The target is a CBS domain-containing protein from Nitrososphaerota, possibly just one domain of it.

Target sequence: MGSTFVNQFMNKNVLTADKSTSLQEAAQSMTKLNVGCVIVTENAKPIGIITERDFVTKVAAEGRPLFTEISEVMSSPLITIEPGETVWEASEMMREELIHKLPVKENDKIVGIITTTDIVKISSVGSDSEMRRICDQILLRMRD

Starting binder sequence: PRWMHIRNARHQLLPIIREAKATGDYEKAQRQADEVHAEFVAKHGDSEAFDRILASVIEQVFQE

Predicted structure:
Amino acid sequence: MGSTFVNQFMNKNVLTADKSTSLQEAAQSMTKLNVGCVIVTENAKPIGIITERDFVTKVAAEGRPLFTEISEVMSSPLITIEPGETVWEASEMMREELIHKLPVKENDKIVGIITTTDIVKISSVGSDSEMRRICDQILLRMRD
Amino acid sequence: PRWMHIRNARHQLLPIIREAKATGDYEKAQRQADEVHAEFVAKHGDSEAFDRILASVIEQVFQE
Repeated sequence: MGSTFVNQFMNKNVLTADKSTSLQEAAQSMTKLNVGCVIVTENAKPIGIITERDFVTKVAAEGRPLFTEISEVMSSPLITIEPGETVWEASEMMREELIHKLPVKENDKIVGIITTTDIVKISSVGSDSEMRRICDQILLRMRD
Repeated sequence: PRWMHIRNARHQLLPIIREAKATGDYEKAQRQADEVHAEFVAKHGDSEAFDRILASVIEQVFQE
């Protein structure tokens, strides 16, 4: 888990849409770009997120018409992570906030998306015990 | 939320470790990091989480 910063593993293919975009338009764009979420913007500023799961739970299950604006069903306010934070920190945020997709924000722009699937793939390579060993060695070097 | 406390600890440790790298005063950095550690553990009881945060901060700073 050492050197596992969010910016190294995030998906940079970020789809944005204005808050007044219809659910149908958003779904069409997600399909075209093969992405699982849309960052909702107001005056080019990120204000929320809508996901494939939201289309199941908040649109289809509730019988909402597809001309509905995405801002009416988005998750808001937007919970984000910084590029220099670690994948472990992302996993803790996802668990606490019960979210599966976490936008990465830099300078008031969304520069990527990291997901639980991404974290699972990454975590199969490293371990917490290896991270602790590295930390201990670095601390000892600093003291000396 | 817990993740905010983790982010806050990272932001407290970054300047401490950066100063240590710049000045070589690792004894001061250890005392300051111990204070952050004590506060974090007292509030959250999770010394392992703190160790992970500290390791990542050290790695980030020494790769800069």

All the structures and effects here are computed, with designs judged at their predicted interface rather than measured.

We begin with two changes to the binder, glutamine 30 to arginine and isoleucine 53 to valine. The model finds this design more likely to bind. Position 30, in the second helix, makes no steady target contact either way. In the third helix, Ile53 rests against the target's Trp88, while the smaller valine only grazes Trp88 and Glu89. The contacts don't explain the gain, but both changes enter the baseline, our best design so far.

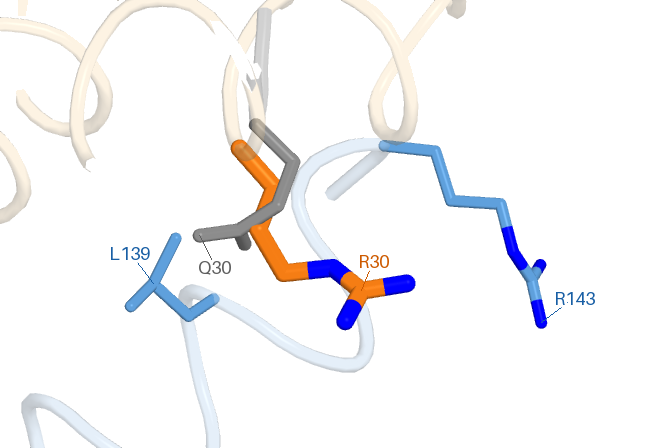
Glutamine 30 to arginine near target Leu139 and Arg143, with the old side chain gray, the new one orange and target residues blue. Each close-up shows one of several predicted models, with close polar atoms joined by dashes; a bond that most other predictions lack is treated as absent in the text.

Next come arginine 7 to tyrosine and phenylalanine 62 to tyrosine. By the model, binding becomes far less likely. Arg7, in the first helix, forms a salt bridge with target Glu85 and a hydrogen bond to the backbone of Thr80, and Phe62 leans on target Ile138. After the changes, the binder cannot be placed with confidence. Tyrosine lacks arginine's positive charge, making position 7 a plausible cause.

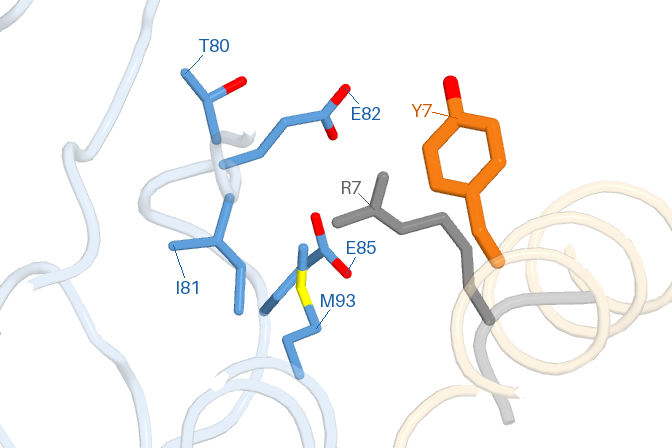
Arginine 7 to tyrosine, with target Thr80, Ile81, Glu82, Glu85 and Met93.

Changing histidine 37 to lysine gives a design that is more likely to bind, by the model. Neither side chain in this second-helix position touches the target steadily, yet the binder's Ala49 and Val53 now settle against target Trp88. The effect seems indirect, perhaps a shift in how the helices sit. Lys37 joins the baseline.

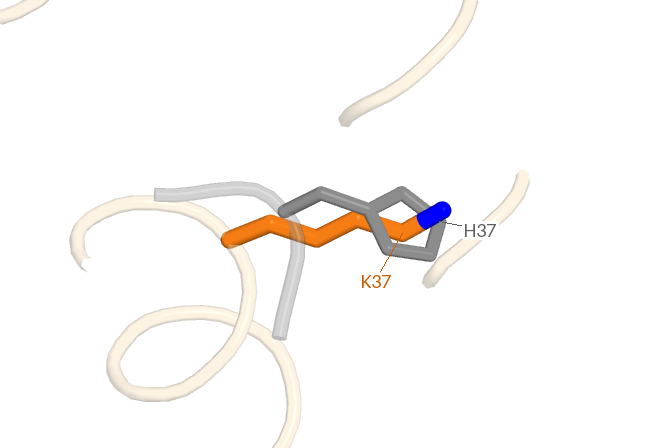
Histidine 37 to lysine, with no target residue near enough to draw.

Now take proline 1 to isoleucine. The predicted chance of binding drops sharply. Pro1, just ahead of the first helix, only brushes target Glu96 and Glu97, and the isoleucine version has no reliable placement. So light a contact doesn't account for so large a loss.

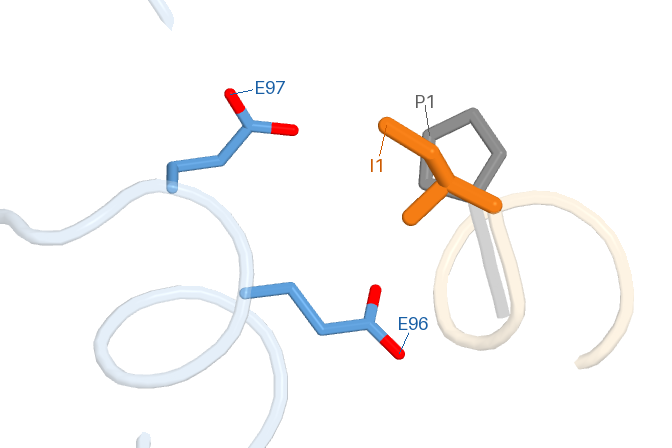
Proline 1 to isoleucine, overlaid on the baseline pose beside target Glu96 and Glu97.

In the third helix, we try alanine 49 to histidine and isoleucine 58 to valine. This design is less likely to bind, by the model. His49 still lies against target Trp88, but the shorter Val58 loses isoleucine's hydrophobic contact with target Ile138 and Leu139. The binder's Ile6 and Val53 also leave Trp88, and its Arg2 loses a salt bridge to target Glu92. The bulkier histidine may push its neighbours away, though either change could be responsible.

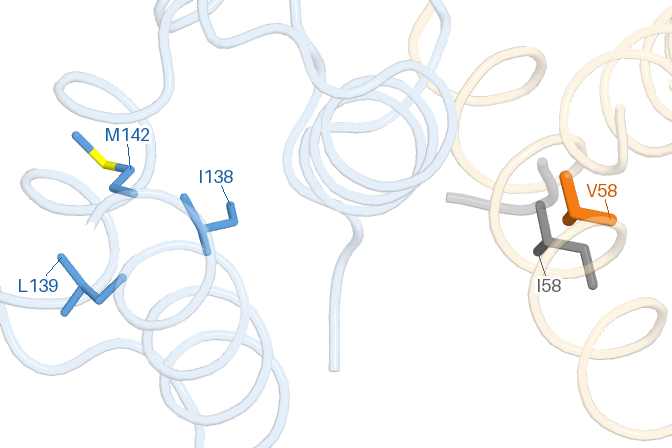
Isoleucine 58 to valine, with target Ile138, Leu139 and Met142.

With isoleucine 6 to leucine and serine 47 to aspartate, the model rates binding more likely. Ile6, in the first helix, touches target Trp88 and Glu89. Leu6 keeps only Trp88, from which the binder's Val53 eases away. Position 47, in the third helix, has no steady contact before or after. Leucine favors helices and may fit the aromatic ring better, but we can't separate its effect from the aspartate's. Both are carried forward.

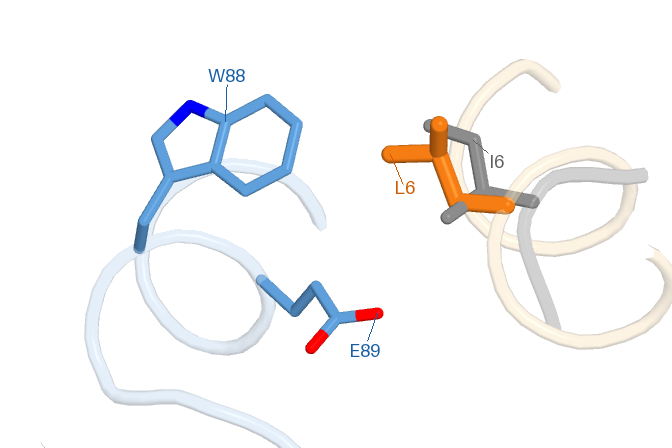
Isoleucine 6 to leucine, with target Trp88 and Glu89.

Arginine 7 to tryptophan, on its own, leaves the design much less likely to bind in the model. The salt bridge to target Glu85 and the hydrogen bond to the Thr80 backbone give way to an uncertain pose. A rigid, neutral ring is presumably a poor substitute for a flexible, positive side chain on this acidic patch.

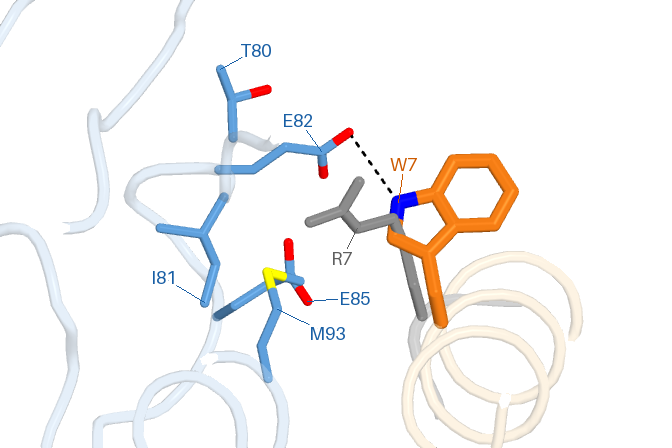
Arginine 7 to tryptophan, with target Thr80, Ile81, Glu82, Glu85 and Met93.

The next design combines tyrosine 26 to lysine with arginine 52 to glutamate. It is less likely to bind, the model says. Tyr26, in the second helix, has no steady target contact, whereas Lys26 hydrogen-bonds to the backbone of target Arg141 and touches Met142 and Asp144. The binder's Ala55 and Ile58 also gain contact with target Cys135 and Met142, respectively. But where Arg52 lies against target Trp88, glutamate hardly reaches it, and brings negative charge to an acidic surface. That may outweigh the added contacts.

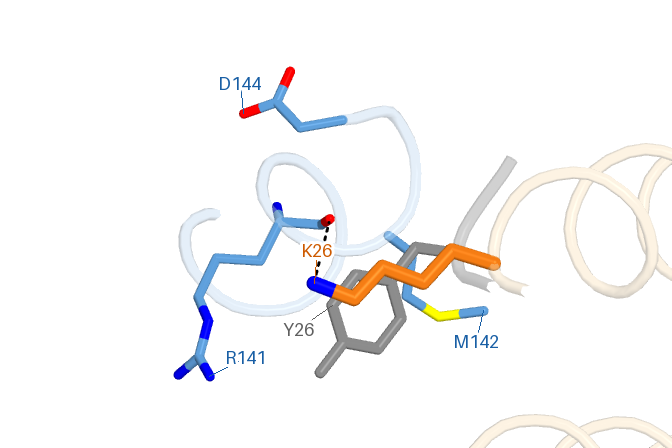
Tyrosine 26 to lysine, with target Arg141, Met142 and Asp144.

Arginine 52 to asparagine, together with phenylalanine 62 to tyrosine, also makes binding less likely by the model. The short asparagine gives up target Trp88 and merely skims Asp128. Position 62 now has no steady contact with either side chain, so losing the long arginine against the tryptophan ring is the likelier explanation.

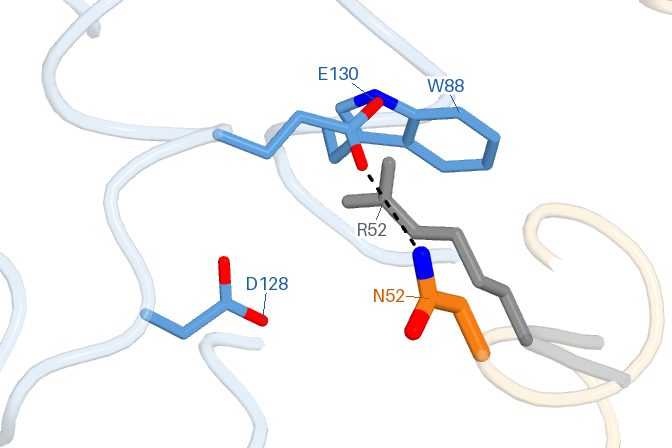
Arginine 52 to asparagine, with target Trp88, Asp128 and Glu130.

Consider alanine 33 to valine and glutamine 60 to arginine. The model judges this design far less likely to bind. Gln60, in the third helix, rests on target Phe5; arginine keeps that contact and reaches Gly84 too. Position 33 stays clear of the interface. The contacts don't explain the drop, though a branched valine could disturb the binder's second helix.

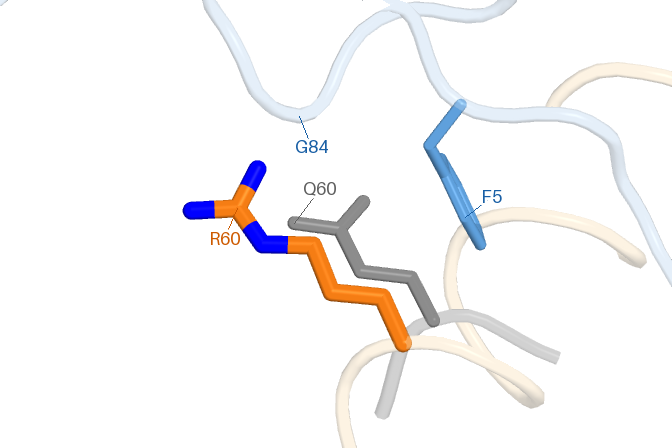
Glutamine 60 to arginine, with target Phe5 and Gly84.

After asparagine 8 to glutamate, the design is about as likely to bind as the baseline, by the model. Although position 8 is next to the binder's Arg7, neither side chain engages the target steadily, consistent with the helix turning it away. We keep the asparagine.

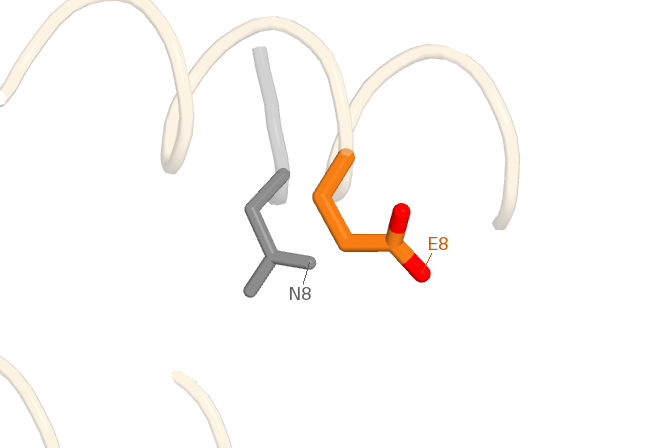
Asparagine 8 to glutamate, with no target residue within drawing range.

We then change leucine 6 back to isoleucine, and arginine 30 to phenylalanine. Binding is predicted to be much less likely. Ile6 keeps target Trp88 and regains Glu89, while position 30 remains out of steady contact. Earlier baselines tolerate isoleucine, which casts suspicion on the phenylalanine, but the contacts offer no explanation.

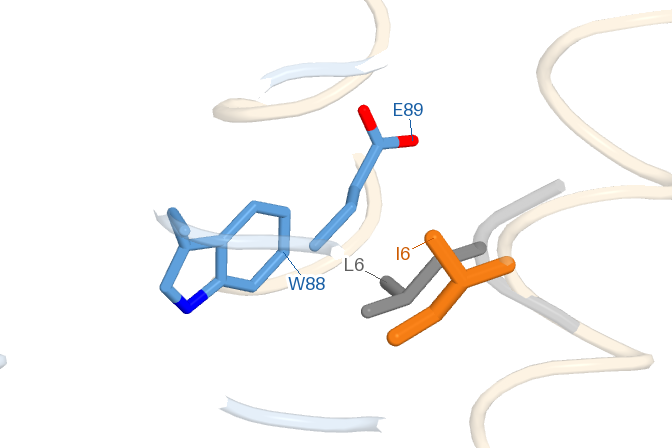
Leucine 6 to isoleucine, with target Trp88 and Glu89.

Valine 53 to lysine comes paired with phenylalanine 62 to valine. By the model, the design is far less likely to bind. Where Val53 only grazes the target, Lys53 forms salt bridges with its Glu85 and Glu89. However, the binder's Arg10 abandons target Glu89 and the Gly84 backbone for Glu82, and Leu6 comes off target Trp88. The binder's Ala55 and Ile58 pick up target Cys135 and Met142, while position 62 stays out of contact. The lysine may be competing for glutamates that the first helix already uses.

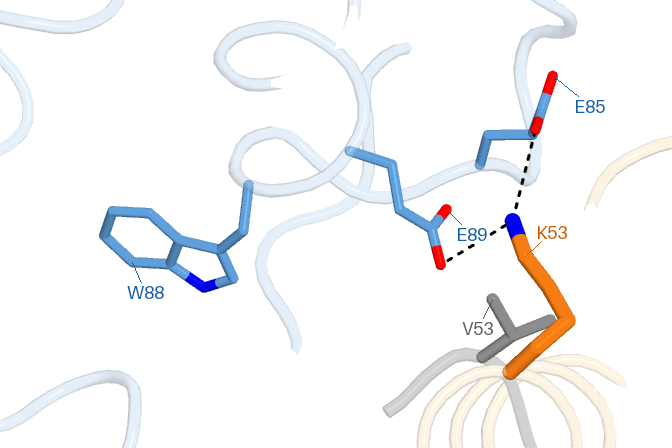
Valine 53 to lysine, with target Glu85, Trp88 and Glu89.

Staying in the third helix, we change leucine 54 to histidine and phenylalanine 62 to leucine. The result is more likely to bind, according to the model. Neither position has a steady target contact in the current baseline or the new design, so the contacts leave this gain unexplained. Both changes join the baseline.

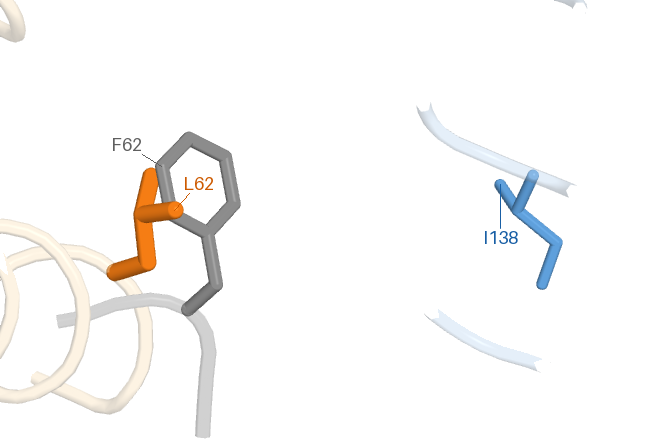
Phenylalanine 62 to leucine, with target Ile138.

With valine 53 to tyrosine and glutamate 59 to serine, the modelled likelihood of binding falls steeply. Glu59 nestles against target Gly2, Ser3 and Phe5, hydrogen-bonding to both the backbone and side chain of Ser3. The new design has no dependable pose. Serine may be too short to make those bonds, or tyrosine too large for the spot beside target Trp88 and Glu89.

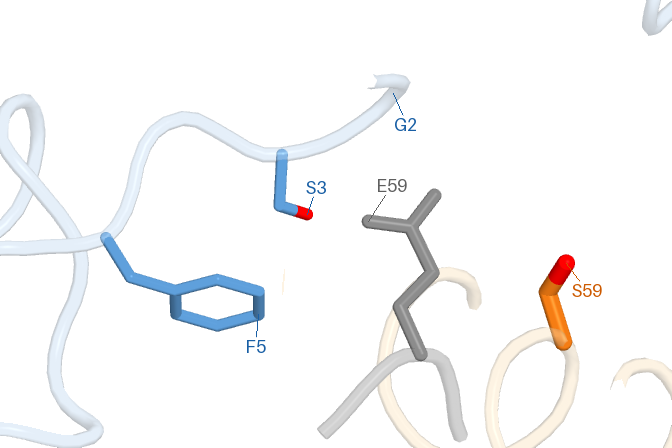
Glutamate 59 to serine, overlaid on the baseline pose beside target Gly2, Ser3 and Phe5.

Arginine 10 to methionine makes the design far less likely to bind, by the model. From the first helix, Arg10 lies along target Glu85, forms a salt bridge with Glu89 and hydrogen-bonds to the Gly84 backbone. With methionine, no convincing pose emerges. Methionine is also long and flexible, so the charged, hydrogen-bonding tip is probably what matters.

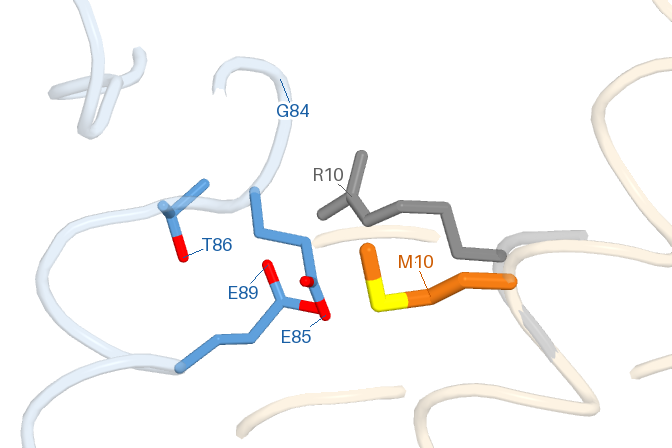
Arginine 10 to methionine, overlaid on the baseline pose beside target Gly84, Glu85, Thr86 and Glu89.

Now we try proline 1 to tyrosine and arginine 52 to isoleucine. The model finds binding less likely. Tyr1 makes fuller contact with target Glu96 and Glu97 than proline does, and Ile52 still touches target Trp88. Isoleucine cannot offer the ring a positive charge as arginine can, which may matter, although the tyrosine could also be at fault.

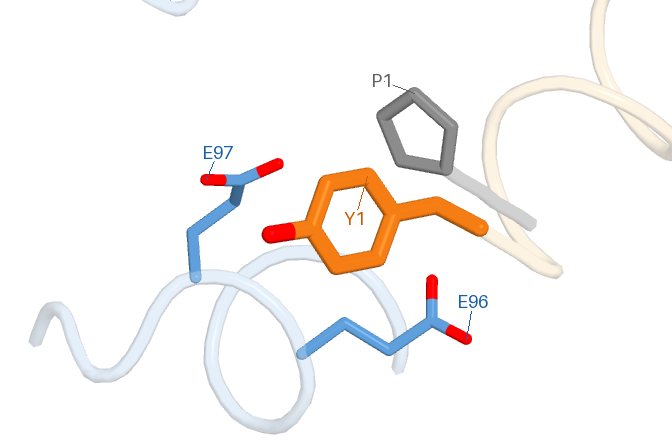
Proline 1 to tyrosine, with target Glu96 and Glu97.

Tryptophan 3 to lysine, with arginine 7 to leucine, gives a design much less likely to bind by the model. Trp3, in the first helix, covers target Met93, Glu96 and Glu97, hydrogen-bonding to Glu97 and, through a backbone bond, to Glu96. Arg7 holds target Glu85 and Thr80. Without them the binder's placement is uncertain. Lysine lacks the broad ring and leucine the charge, and either loss might suffice.

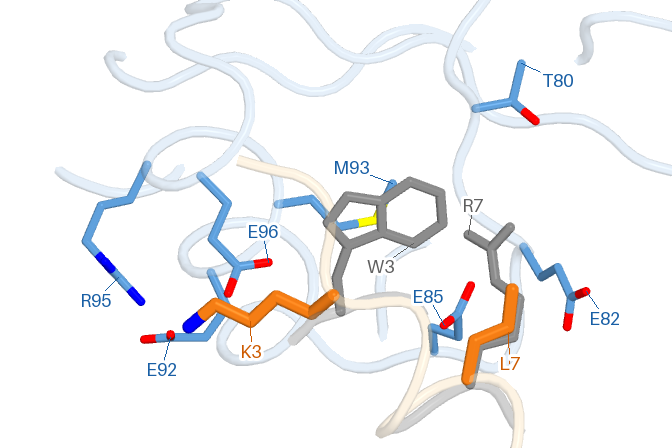
Tryptophan 3 to lysine and arginine 7 to leucine, overlaid on the baseline pose beside target Thr80, Glu82, Glu85, Glu92, Met93, Arg95 and Glu96.

The best design overall therefore carries Leu6, Arg30, Lys37, Asp47, Val53, His54 and Leu62. By the model, it is far more likely to bind than the starting binder, and its interface is predicted with confidence.

Final binder sequence: PRWMHLRNARHQLLPIIREAKATGDYEKARRQADEVKAEFVAKHGDDEAFDRVHASVIEQVLQE

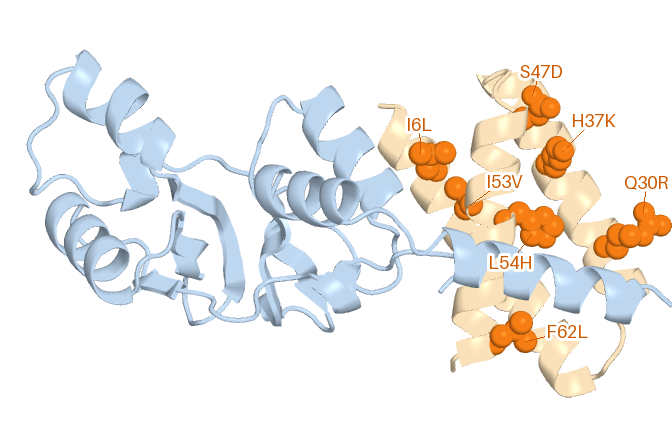
The final complex, with the target pale blue, the binder pale orange and side chains that differ from the start as orange spheres.

So what does this target want? The predictions favor a first helix that meets its acidic surface with arginines: binder Arg7 at Glu85, Arg10 at Glu89 and Arg2 at Glu92. Binder Trp3 supplies a broad ring over target Met93, Glu96 and Glu97, and His11 a hydrogen bond to target Glu82, though positions 2 and 11 go untested. Around target Trp88, the favored arrangement is hydrophobic Leu6, small Ala49 and long, positive Arg52, with a compact valine nearby at 53. At the target's N-terminus, binder Glu59 hydrogen-bonds to Ser3 and Gln60 rests on Phe5.

The predictions argue most clearly against neutral replacements for the binder's Arg7 or Arg10, and against isoleucine in place of Pro1. Less certainly, since the changes come in pairs, they discourage replacing Trp3, Arg52 or Glu59, or enlarging positions 49 and 53. Added contacts are no guarantee of a better prediction here: the gains come from keeping the charged anchors while making modest changes around Trp88 and away from the interface.